# A nanobody against a chagasin domain

The surface our binder covers is mostly a face of β-strands, where threonines sit among valine and isoleucine side chains, with loops around the rim. It belongs to a proteinase inhibitor I42 chagasin domain-containing protein from Rhodocyclales. Nothing here comes from an assay: the structures and the outcomes are all computed.

The target: MAMKRWFVVLGLASLLNGCAPSLFPVEMPVTASLSDSGGTASLIPYQPLVVRLPTNPSTGYVWSYTVTGDDVLRLDTVTGEAPAPDGMVGVPGLEVWSFRAQGTGRAVLTYIYARPWEKNTLPAKIFTLTVVVSPAR

The starting nanobody: QVQLVESGGGLVQSGDSLRLSCTASGRLSDFVSFGWYRQAPGKRRELVADIRYNGNTNYADSVKGRFTISRDNTKDTVYLQMNSLKPEDTAVYYCNALSMRNLKQYWGKGTQVTVSS

Co-folded model of the target and the binder:
Amino acid sequence: MAMKRWFVVLGLASLLNGCAPSLFPVEMPVTASLSDSGGTASLIPYQPLVVRLPTNPSTGYVWSYTVTGDDVLRLDTVTGEAPAPDGMVGVPGLEVWSFRAQGTGRAVLTYIYARPWEKNTLPAKIFTLTVVVSPAR
Amino acid sequence: QVQLVESGGGLVQSGDSLRLSCTASGRLSDFVSFGWYRQAPGKRRELVADIRYNGNTNYADSVKGRFTISRDNTKDTVYLQMNSLKPEDTAVYYCNALSMRNLKQYWGKGTQVTVSS
């Protein structure tokens, strides 16, 4: 009944050692920019991937993307950062694309930078990134 | 309207080599990338290797050092040279192409590779 409560506490402490407060890990985002094109990003499940791409909307060029390979990325948000206001002379802003890893596997993230009305031209820029999502250690 | 035709699959012994070919009905220069994928029974389709418009290549860890992807623009053909084949490489192999113009994917019908011990 109550006379062995301290032994029960010791037993619970042993179980809690196996369940030490494992706060969900706050994994730093993996970031990529144009200079990372052709490279590889290594993620664990639920880790963010942030892709920062230069854009100048006044030129009519827009980024379009696709993911090939395994279904390991989910797009969360796309946000813009305006260029510095003091110049306004062709200084590009940034598009910031935030993805989240899901599952495990290998995928390729591909972007093209093009004007939608120029249907028979090659894109002005291409960005590719291999994404490998592996189980957490 | 883009057609991809794979060939070169077959039944081989462990340690053997095979070369897969994928011929496109259009020019290879119209594509961001070509990839080889494989699907074993009961498994998800996985990316094995890709070759990009600028010549860069990437390989799954399980095939790195054994497989080589290449292309010949004069024949509009992409190759997968598979050396030191293992039973674990047994799968249907699919060619994939990614259009530069609209990022549309095109797939071949696949070619069977079977590696017995």
């Amino acid at each position: 009944m109550a006379m062995k409560r301290w032994f029960v506490v010791l037993g619970l402490a042993s179980l809690l050692n196996g369940c030490a407060p494992s706060l969900f890990p706050v994994e730093m985002p993996v970031t990529a920019s144009l200079s990372d094109s052709g490279g590889t990003a290594s993620l664990i499940p639920y880790q963010p991937l942030v892709v920062r791409l230069p854009t100048n909307p006044s030129t009519g060029y827009v980024w379009s993307y696709t993911v090939t390979g395994d279904d390991v990325l989910r797009l969360d948000t796309v946000t813009g950062e305006a260029p510095a206001p003091d110049g306004m002379v062709g200084v590009p802003g940034l598009e910031v694309w935030s993805f989240r890893a899901q599952g495990t596997g290998r995928a390729v993230l591909t972007y093209i930078y093009a004007r939608p009305w120029e249907k028979n031209t090659l894109p002005a820029k291409i960005f590719t990134l291999t994404v490998v999502v592996s189980p957490a250690r | 309207q883009v057609q991809l035709v794979e060939s070169g699959g077959g039944l081989v012994q462990s340690g053997d080599s095979l070369r897969l070919s994928c011929t496109a009905s259009g020019r290879l220069s119209d594509f961001v990338s070509f990839g080889w994928y494989r699907q074993a029974p009961g498994k998800r389709r996985e990316l094995v290797a890709d070759i990009r418009y600028n010549g860069n290549t990437n390989y799954a860890d399980s095939v790195k050092g054994r497989f080589t992807i290449s292309r010949d623009n004069t024949k509009d053909t992409v190759y997968l040279q598979m050396n030191s084949l293992k039973p674990e490489d047994t799968a249907v192999y699919y060619c994939n192409a990614l259009s530069m113009r609209n990022l549309k994917q095109y797939w071949g019908k696949g070619t069977q590779v079977t590696v017995s011990s």

Numbering runs sequentially along each chain, with no antibody scheme. At the start, the binder's CDR3 lies across target S64 to T68 and reaches the loop around L122. CDR2 meets target I126, T128 and T130, while framework Y37 holds target G69 and framework D61 forms a salt bridge with target R106. Each trial edits the best design so far, which I call the parent.

## CDR2 and the face of the sheet

Trial 1 is N54E, in CDR2, and the sequence containing it is predicted to bind the target much more tightly. Neither the asparagine nor the glutamate keeps a lasting hold on the target. The edit adds length and a negative charge, but the contacts do not explain the gain. This becomes the parent.

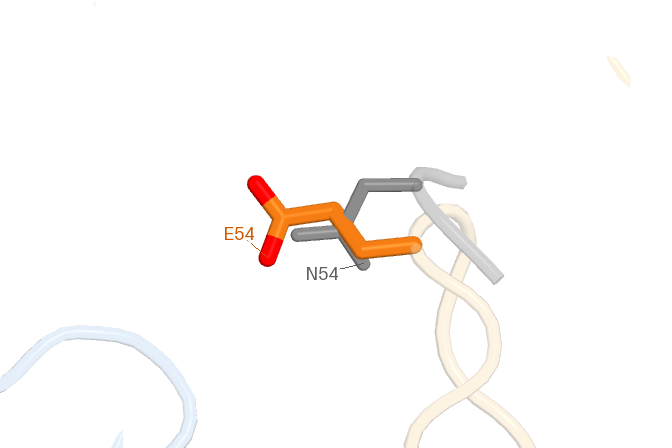
The binder's N54E, with no target residue near enough to draw; close-ups show old side chains in gray, new ones in orange and target residues in blue. These views use one predicted model apiece and draw its polar contacts as dashes; the text follows the consensus of the predictions, so the two can differ.

Trial 2, V32L/R52S, likely disfavors complex formation strongly in the model. In CDR1, position 32 moves from target T110 to I126, which binder Y53 now leaves. In CDR2, arginine lay against target T128 and hydrogen-bonded to T130, and serine does neither. Binder N56 also loses its bond to the target's G38 backbone. Serine may be too short to reach, though either edit could be responsible. The parent stays.

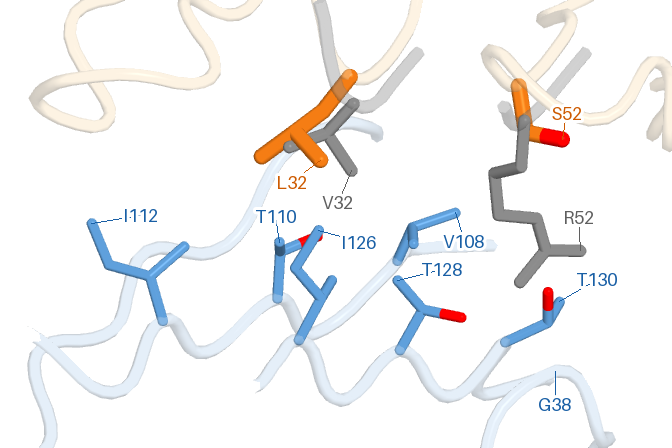
V32L/R52S amid target T110, I126, T128 and T130.

Trial 3 is L103V, in CDR3, and the way I read the prediction, it is a large loss for binding. Leucine touches target Y65, T66 and I112. Valine keeps the last two but gives up Y65, and binder M100 comes away from target L122. Both side chains are greasy, so I suspect reach and shape matter here. We keep leucine.

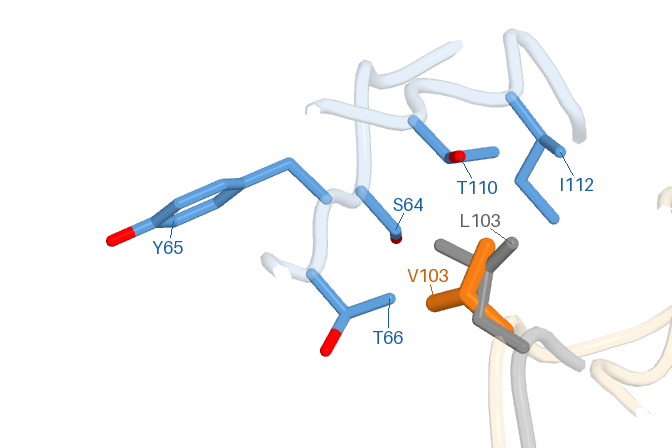
L103V beside target Y65, T66 and I112.

Trial 4 is D50M/L98K, and this sequence is expected to bind much more loosely. In the parent, D50 in CDR2 only grazes target V108, while L98 in CDR3 rests on target T66 and T110. The variant cannot be placed reliably, so its contacts are unknown. Burying a lysine charge where leucine sat could be costly, but methionine may contribute too. Both edits are dropped.

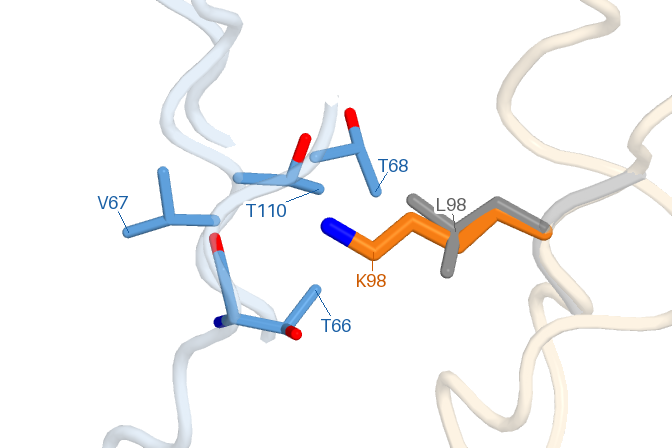
L98K near target T66, T68 and T110, with the variant laid onto the parent's pose.

## Target V108 and the N120 loop

Trial 5, S33I/R52L/Y53W, is predicted to favor complex formation. In CDR1, S33 had no regular partner, and isoleucine now reaches target V108. L52 joins it there, giving up arginine's contacts with target T128 and T130, while binder N58 picks up a hydrogen bond to T130. Tryptophan meets target I126, as tyrosine did. Covering an exposed valine with hydrocarbon is a plausible benefit, though the edits share the credit. All three enter the parent.

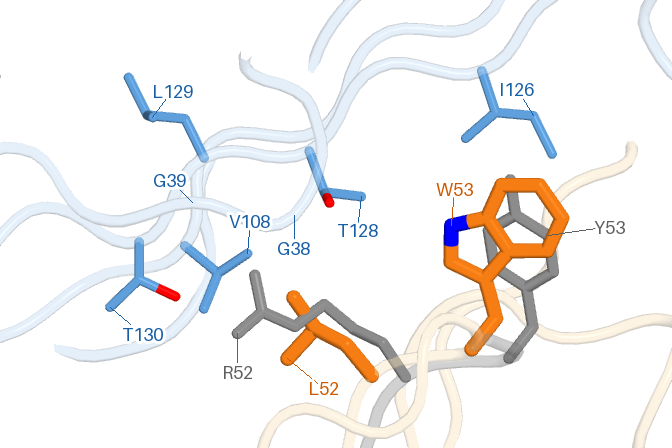
R52L and Y53W near target V108, I126, T128 and T130.

Trial 6 is V32I/R101F, and as I see the model, it is a gain for binding. Isoleucine keeps valine's contact with target T110 and adds I126. In CDR3, arginine touched target N120 and L122 and bonded to the N120 backbone. Phenylalanine gives up that bond but lies along N120, T121 and L122. Broader packing at either site could explain the gain, and both edits are carried forward.

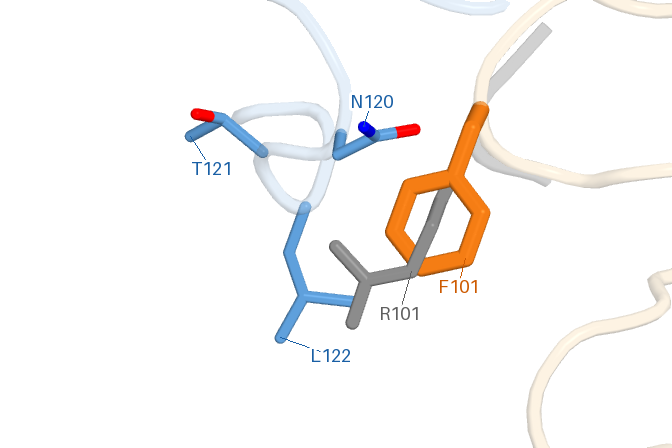
R101F against target N120, T121 and L122.

Trial 7 brings I32T/N58F, and the sequence is modelled as binding more loosely. The smaller, polar threonine keeps target T110 but loses I126. In CDR2, phenylalanine trades a hydrogen bond to target T130 for contact with R106. Binder D50 gains a salt bridge to that arginine, and E54 bonds to target S37 and G38. However, framework Y37 and L47 release target G69, and framework-side Y59 loses its backbone bond to R106, which suggests the binder has shifted. The parent stands.

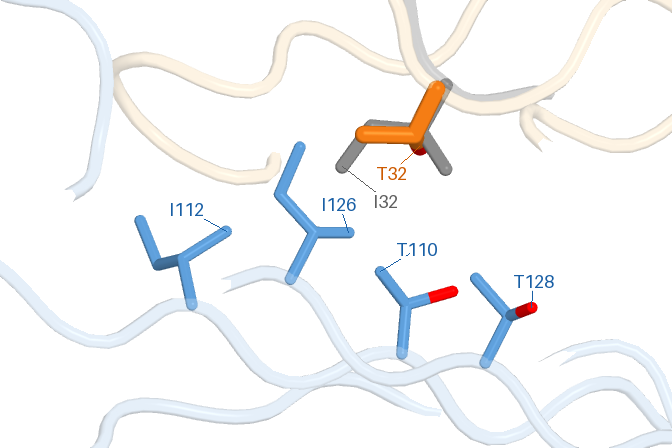
I32T near target T110 and I126.

Trial 8, D50F/W53L, likely leaves predicted complex formation about where it was. Phenylalanine settles onto target V108 and T130, where aspartate only skimmed V108, but leucine loses tryptophan's contact with target I126. Binder L47 and N58 also pick up target R106. A gain and a loss may cancel, or neither edit may matter much. We keep neither.

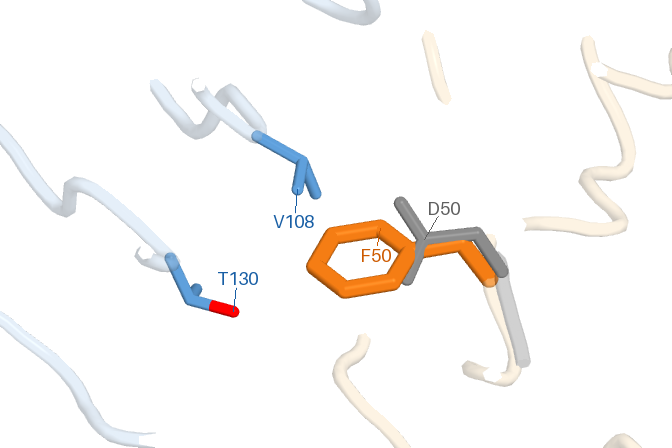
D50F beside target V108 and T130.

Trial 9 is L52W/F101L, which I read as a predicted loss for binding. Both new side chains keep the old partners: target V108 and T128 for position 52, and N120 through L122 for position 101. Elsewhere, binder L103 gains target T110, but I32 loses T110 and I126, and Y37 loses its bond to the target's G69 backbone. Perhaps the bulky tryptophan displaces its neighbors, though the edits are not separated. The parent is unchanged.

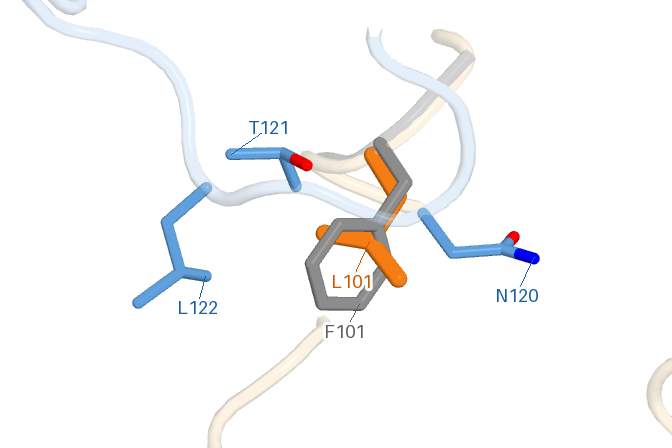
F101L alongside target N120, T121 and L122.

## The loops around the rim

Trial 10 is D50R, and the resulting sequence is predicted to bind far more loosely. Arginine makes fuller contact with target V108 than aspartate did, and binder E54 engages target S37 and G38. Yet Y37 and L47 let go of target G69, and Y59 loses its bond to target R106. Since phenylalanine was accommodated here in trial 8, I suspect the positive charge near R106 more than the bulk. Aspartate stays.

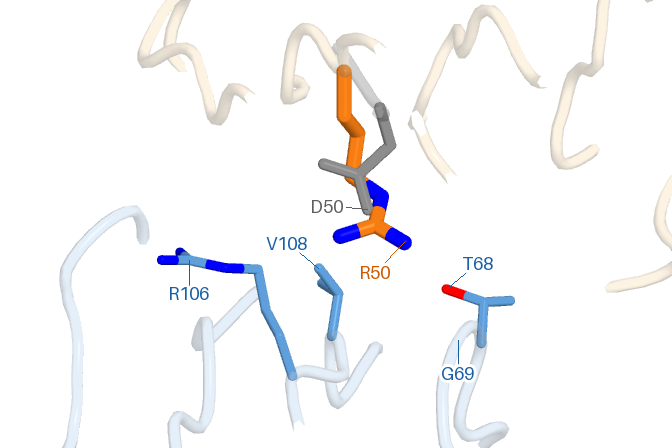
D50R among target G69, R106 and V108.

Trial 11, E54M, likely has no real effect on complex formation, going by the model. In this parent the glutamate hydrogen-bonds to target T128, whereas methionine finds no consistent partner. So neither that bond nor the negative charge seems essential now, which cautions against explaining trial 1 by charge alone. We retain glutamate.

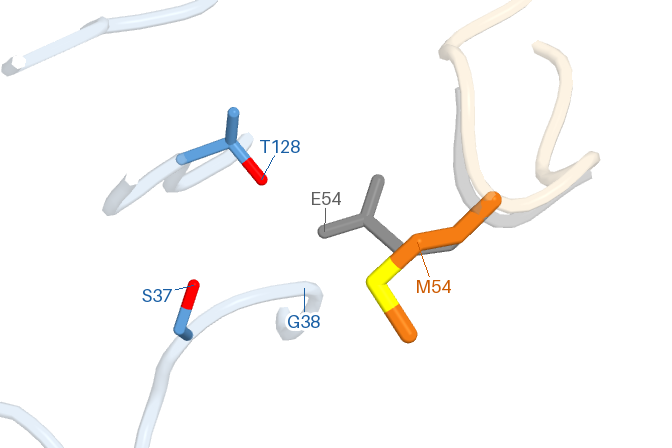
E54M near target S37, G38 and T128.

Trial 12 is F101H, and to my eye it is a non-event for predicted binding. Phenylalanine's packing along target N120 to L122 gives way to a hydrogen bond from histidine to the T121 backbone. This loop apparently accepts either a nonpolar ring or a polar one that can bond to it. Phenylalanine remains in the parent.

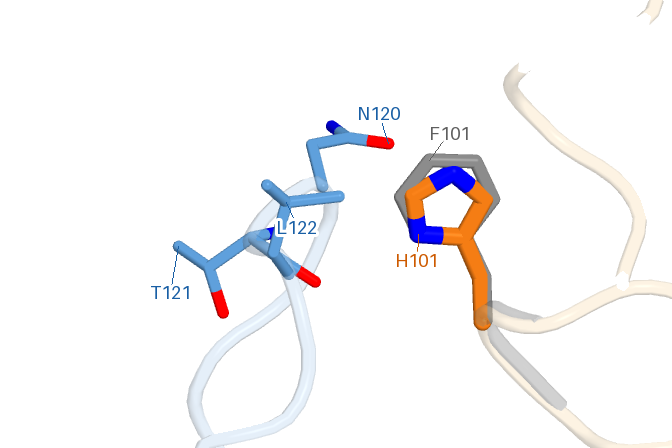
F101H next to target N120, T121 and L122.

Trial 13 is L52R/N56T, and the sequence carrying it is expected to bind much less tightly. Arginine keeps leucine's contacts with target V108 and T128 and adds a bond to T130, while binder N58 gains one to target R106. In CDR2, the shorter threonine only brushes target G38, whose backbone asparagine had bonded. That lost bond, or a charge beside V108, could be the cost. Both edits are set aside.

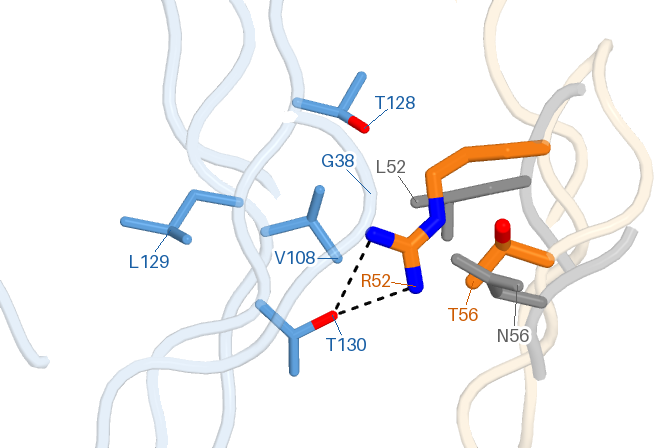
L52R/N56T with target G38, V108, T128 and T130.

## CDR3 and the strand around target T66

Trial 14, L52E/L103F, is computed to disfavor complex formation. Glutamate bonds to target T128 but leaves V108. Phenylalanine keeps leucine's partners, target S64, Y65, T66 and I112, and adds T110 and Y111, while binder L98 loses target T68. The wider contact does not rescue the pair, perhaps because the ring crowds L98 or because V108 is less well covered. We stay with the parent.

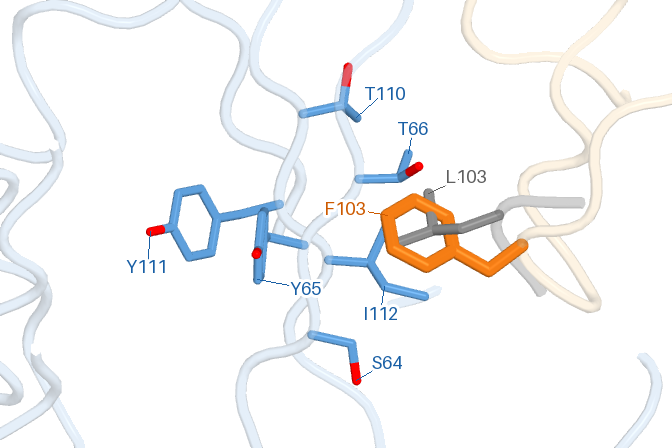
L103F over target S64, Y65, T66, T110, Y111 and I112.

Trial 15 is L52Q/L103S, and my reading of the prediction is a loss for binding. Glutamine keeps target V108 and swaps T128 for a bond to T130, and binder N58 engages target R106. Serine only skims the patch that leucine covered, which probably costs packing. Still, this loss is milder than with valine in an earlier parent, so size alone is not the whole story. Neither edit is kept.

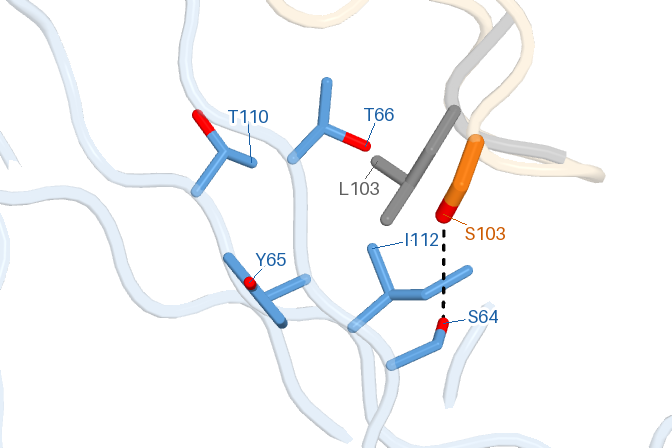
L103S facing target S64, T66 and I112.

Trial 16 is D50E/L103R, and this sequence is predicted to hold the target far more loosely. Glutamate, like aspartate, hardly reaches target V108. Arginine hydrogen-bonds to target S64, Y65 and T66 and still touches I112, and binder E54 engages target S37 and G38. But binder L98 leaves target T66, and Y37 and L47 leave G69. The new bonds apparently cannot pay for a disturbed fit, whichever edit causes it. The parent carries on.

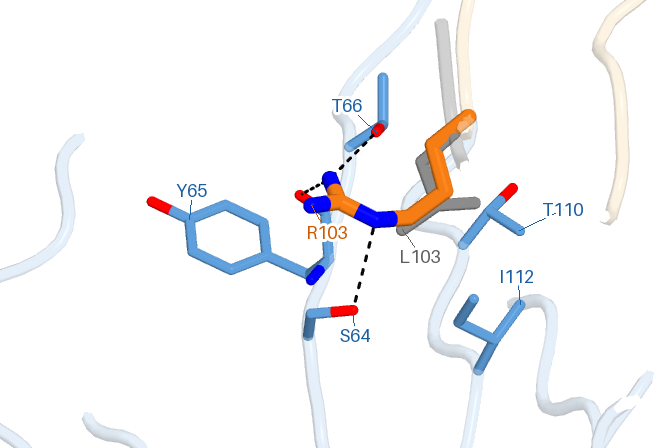
L103R against target S64, Y65, T66 and I112.

## The tip of CDR3

Trial 17, N58H/M100Y/F101A, likely works strongly against complex formation in the prediction. Histidine turns from target T130 to R106. Tyrosine lies on target T121, L122 and P123, where methionine made only glancing contacts, but alanine abandons the loop that phenylalanine covered. Once more, binder E54 moves toward target S37 and G38 as the G69 contacts and Y59's bond to R106 disappear. The missing ring or that shift may be to blame, and we drop all three.

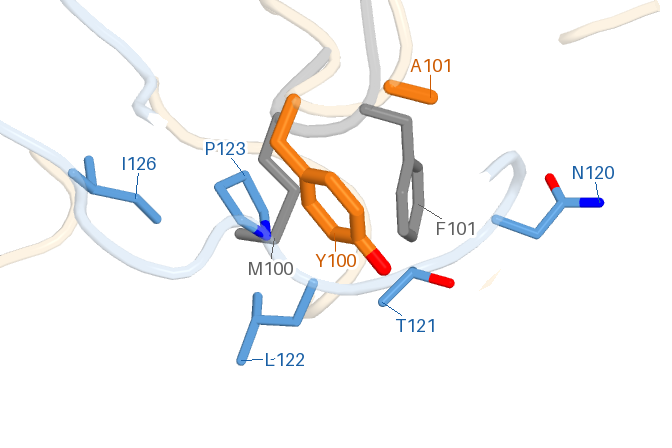
M100Y and F101A along target N120, T121, L122 and P123.

Trial 18 is W53Y/L98H/N102L, and the way I see it, the model shows a loss for binding. Tyrosine keeps target I126. Leucine at 102 reaches target P116 and K119, where asparagine just grazed I112. Histidine, though, retains only T66 of L98's partners, losing target T68 and T110, while binder L103 loses S64 and Q105 loses T68. I suspect the polar ring at 98, although it is not tested alone. The parent stays.

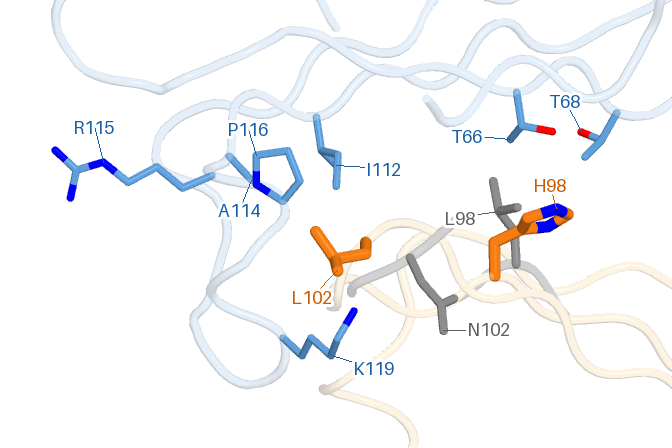
L98H and N102L near target T66, T68, P116 and K119.

## The interface as a whole

The best design comes from trial 6 and carries V32I/S33I/R52L/Y53W/N54E/R101F. It is predicted to bind far better than the start, with a confidently modelled interface.

Its sequence: QVQLVESGGGLVQSGDSLRLSCTASGRLSDFIIFGWYRQAPGKRRELVADILWEGNTNYADSVKGRFTISRDNTKDTVYLQMNSLKPEDTAVYYCNALSMFNLKQYWGKGTQVTVSS

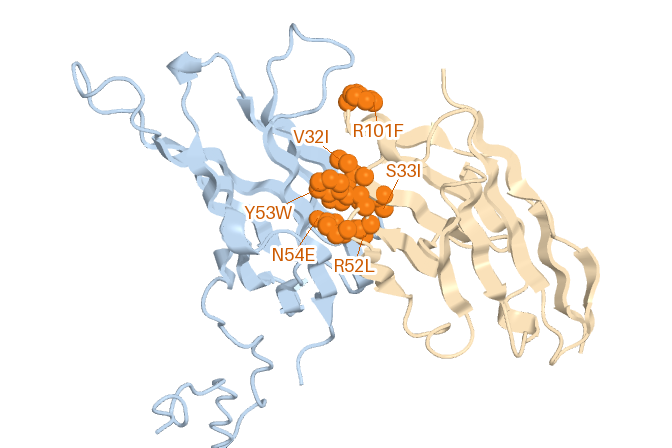
The final complex, with the target pale blue, the binder pale orange and side chains that differ from the start as orange spheres.

So what does this target want? The predictions favor nonpolar side chains across its strands: binder I32 over T110 and I126, I33 and L52 over V108, an aromatic at 53 against I126, and leucines at 98 and 103 around T66. Most of that evidence comes from combined edits, with leucine over valine at 103 the clearest single case.

At the rim they allow more freedom. Phenylalanine or histidine serves at binder 101, and glutamate or methionine at 54, where the original asparagine fared much worse than glutamate. They also favor preserving the polar anchors: binder Y37 to target G69, N56 to G38, N58 to T130, and Y59 and D61 to R106.

What they advise against is arginine at binder 50, valine at 103 and, less certainly, charged or polar replacements for the leucines at 52, 98 and 103. Every variant seen to lose Y37's bond to target G69 is predicted to bind more weakly, whatever new contacts it makes.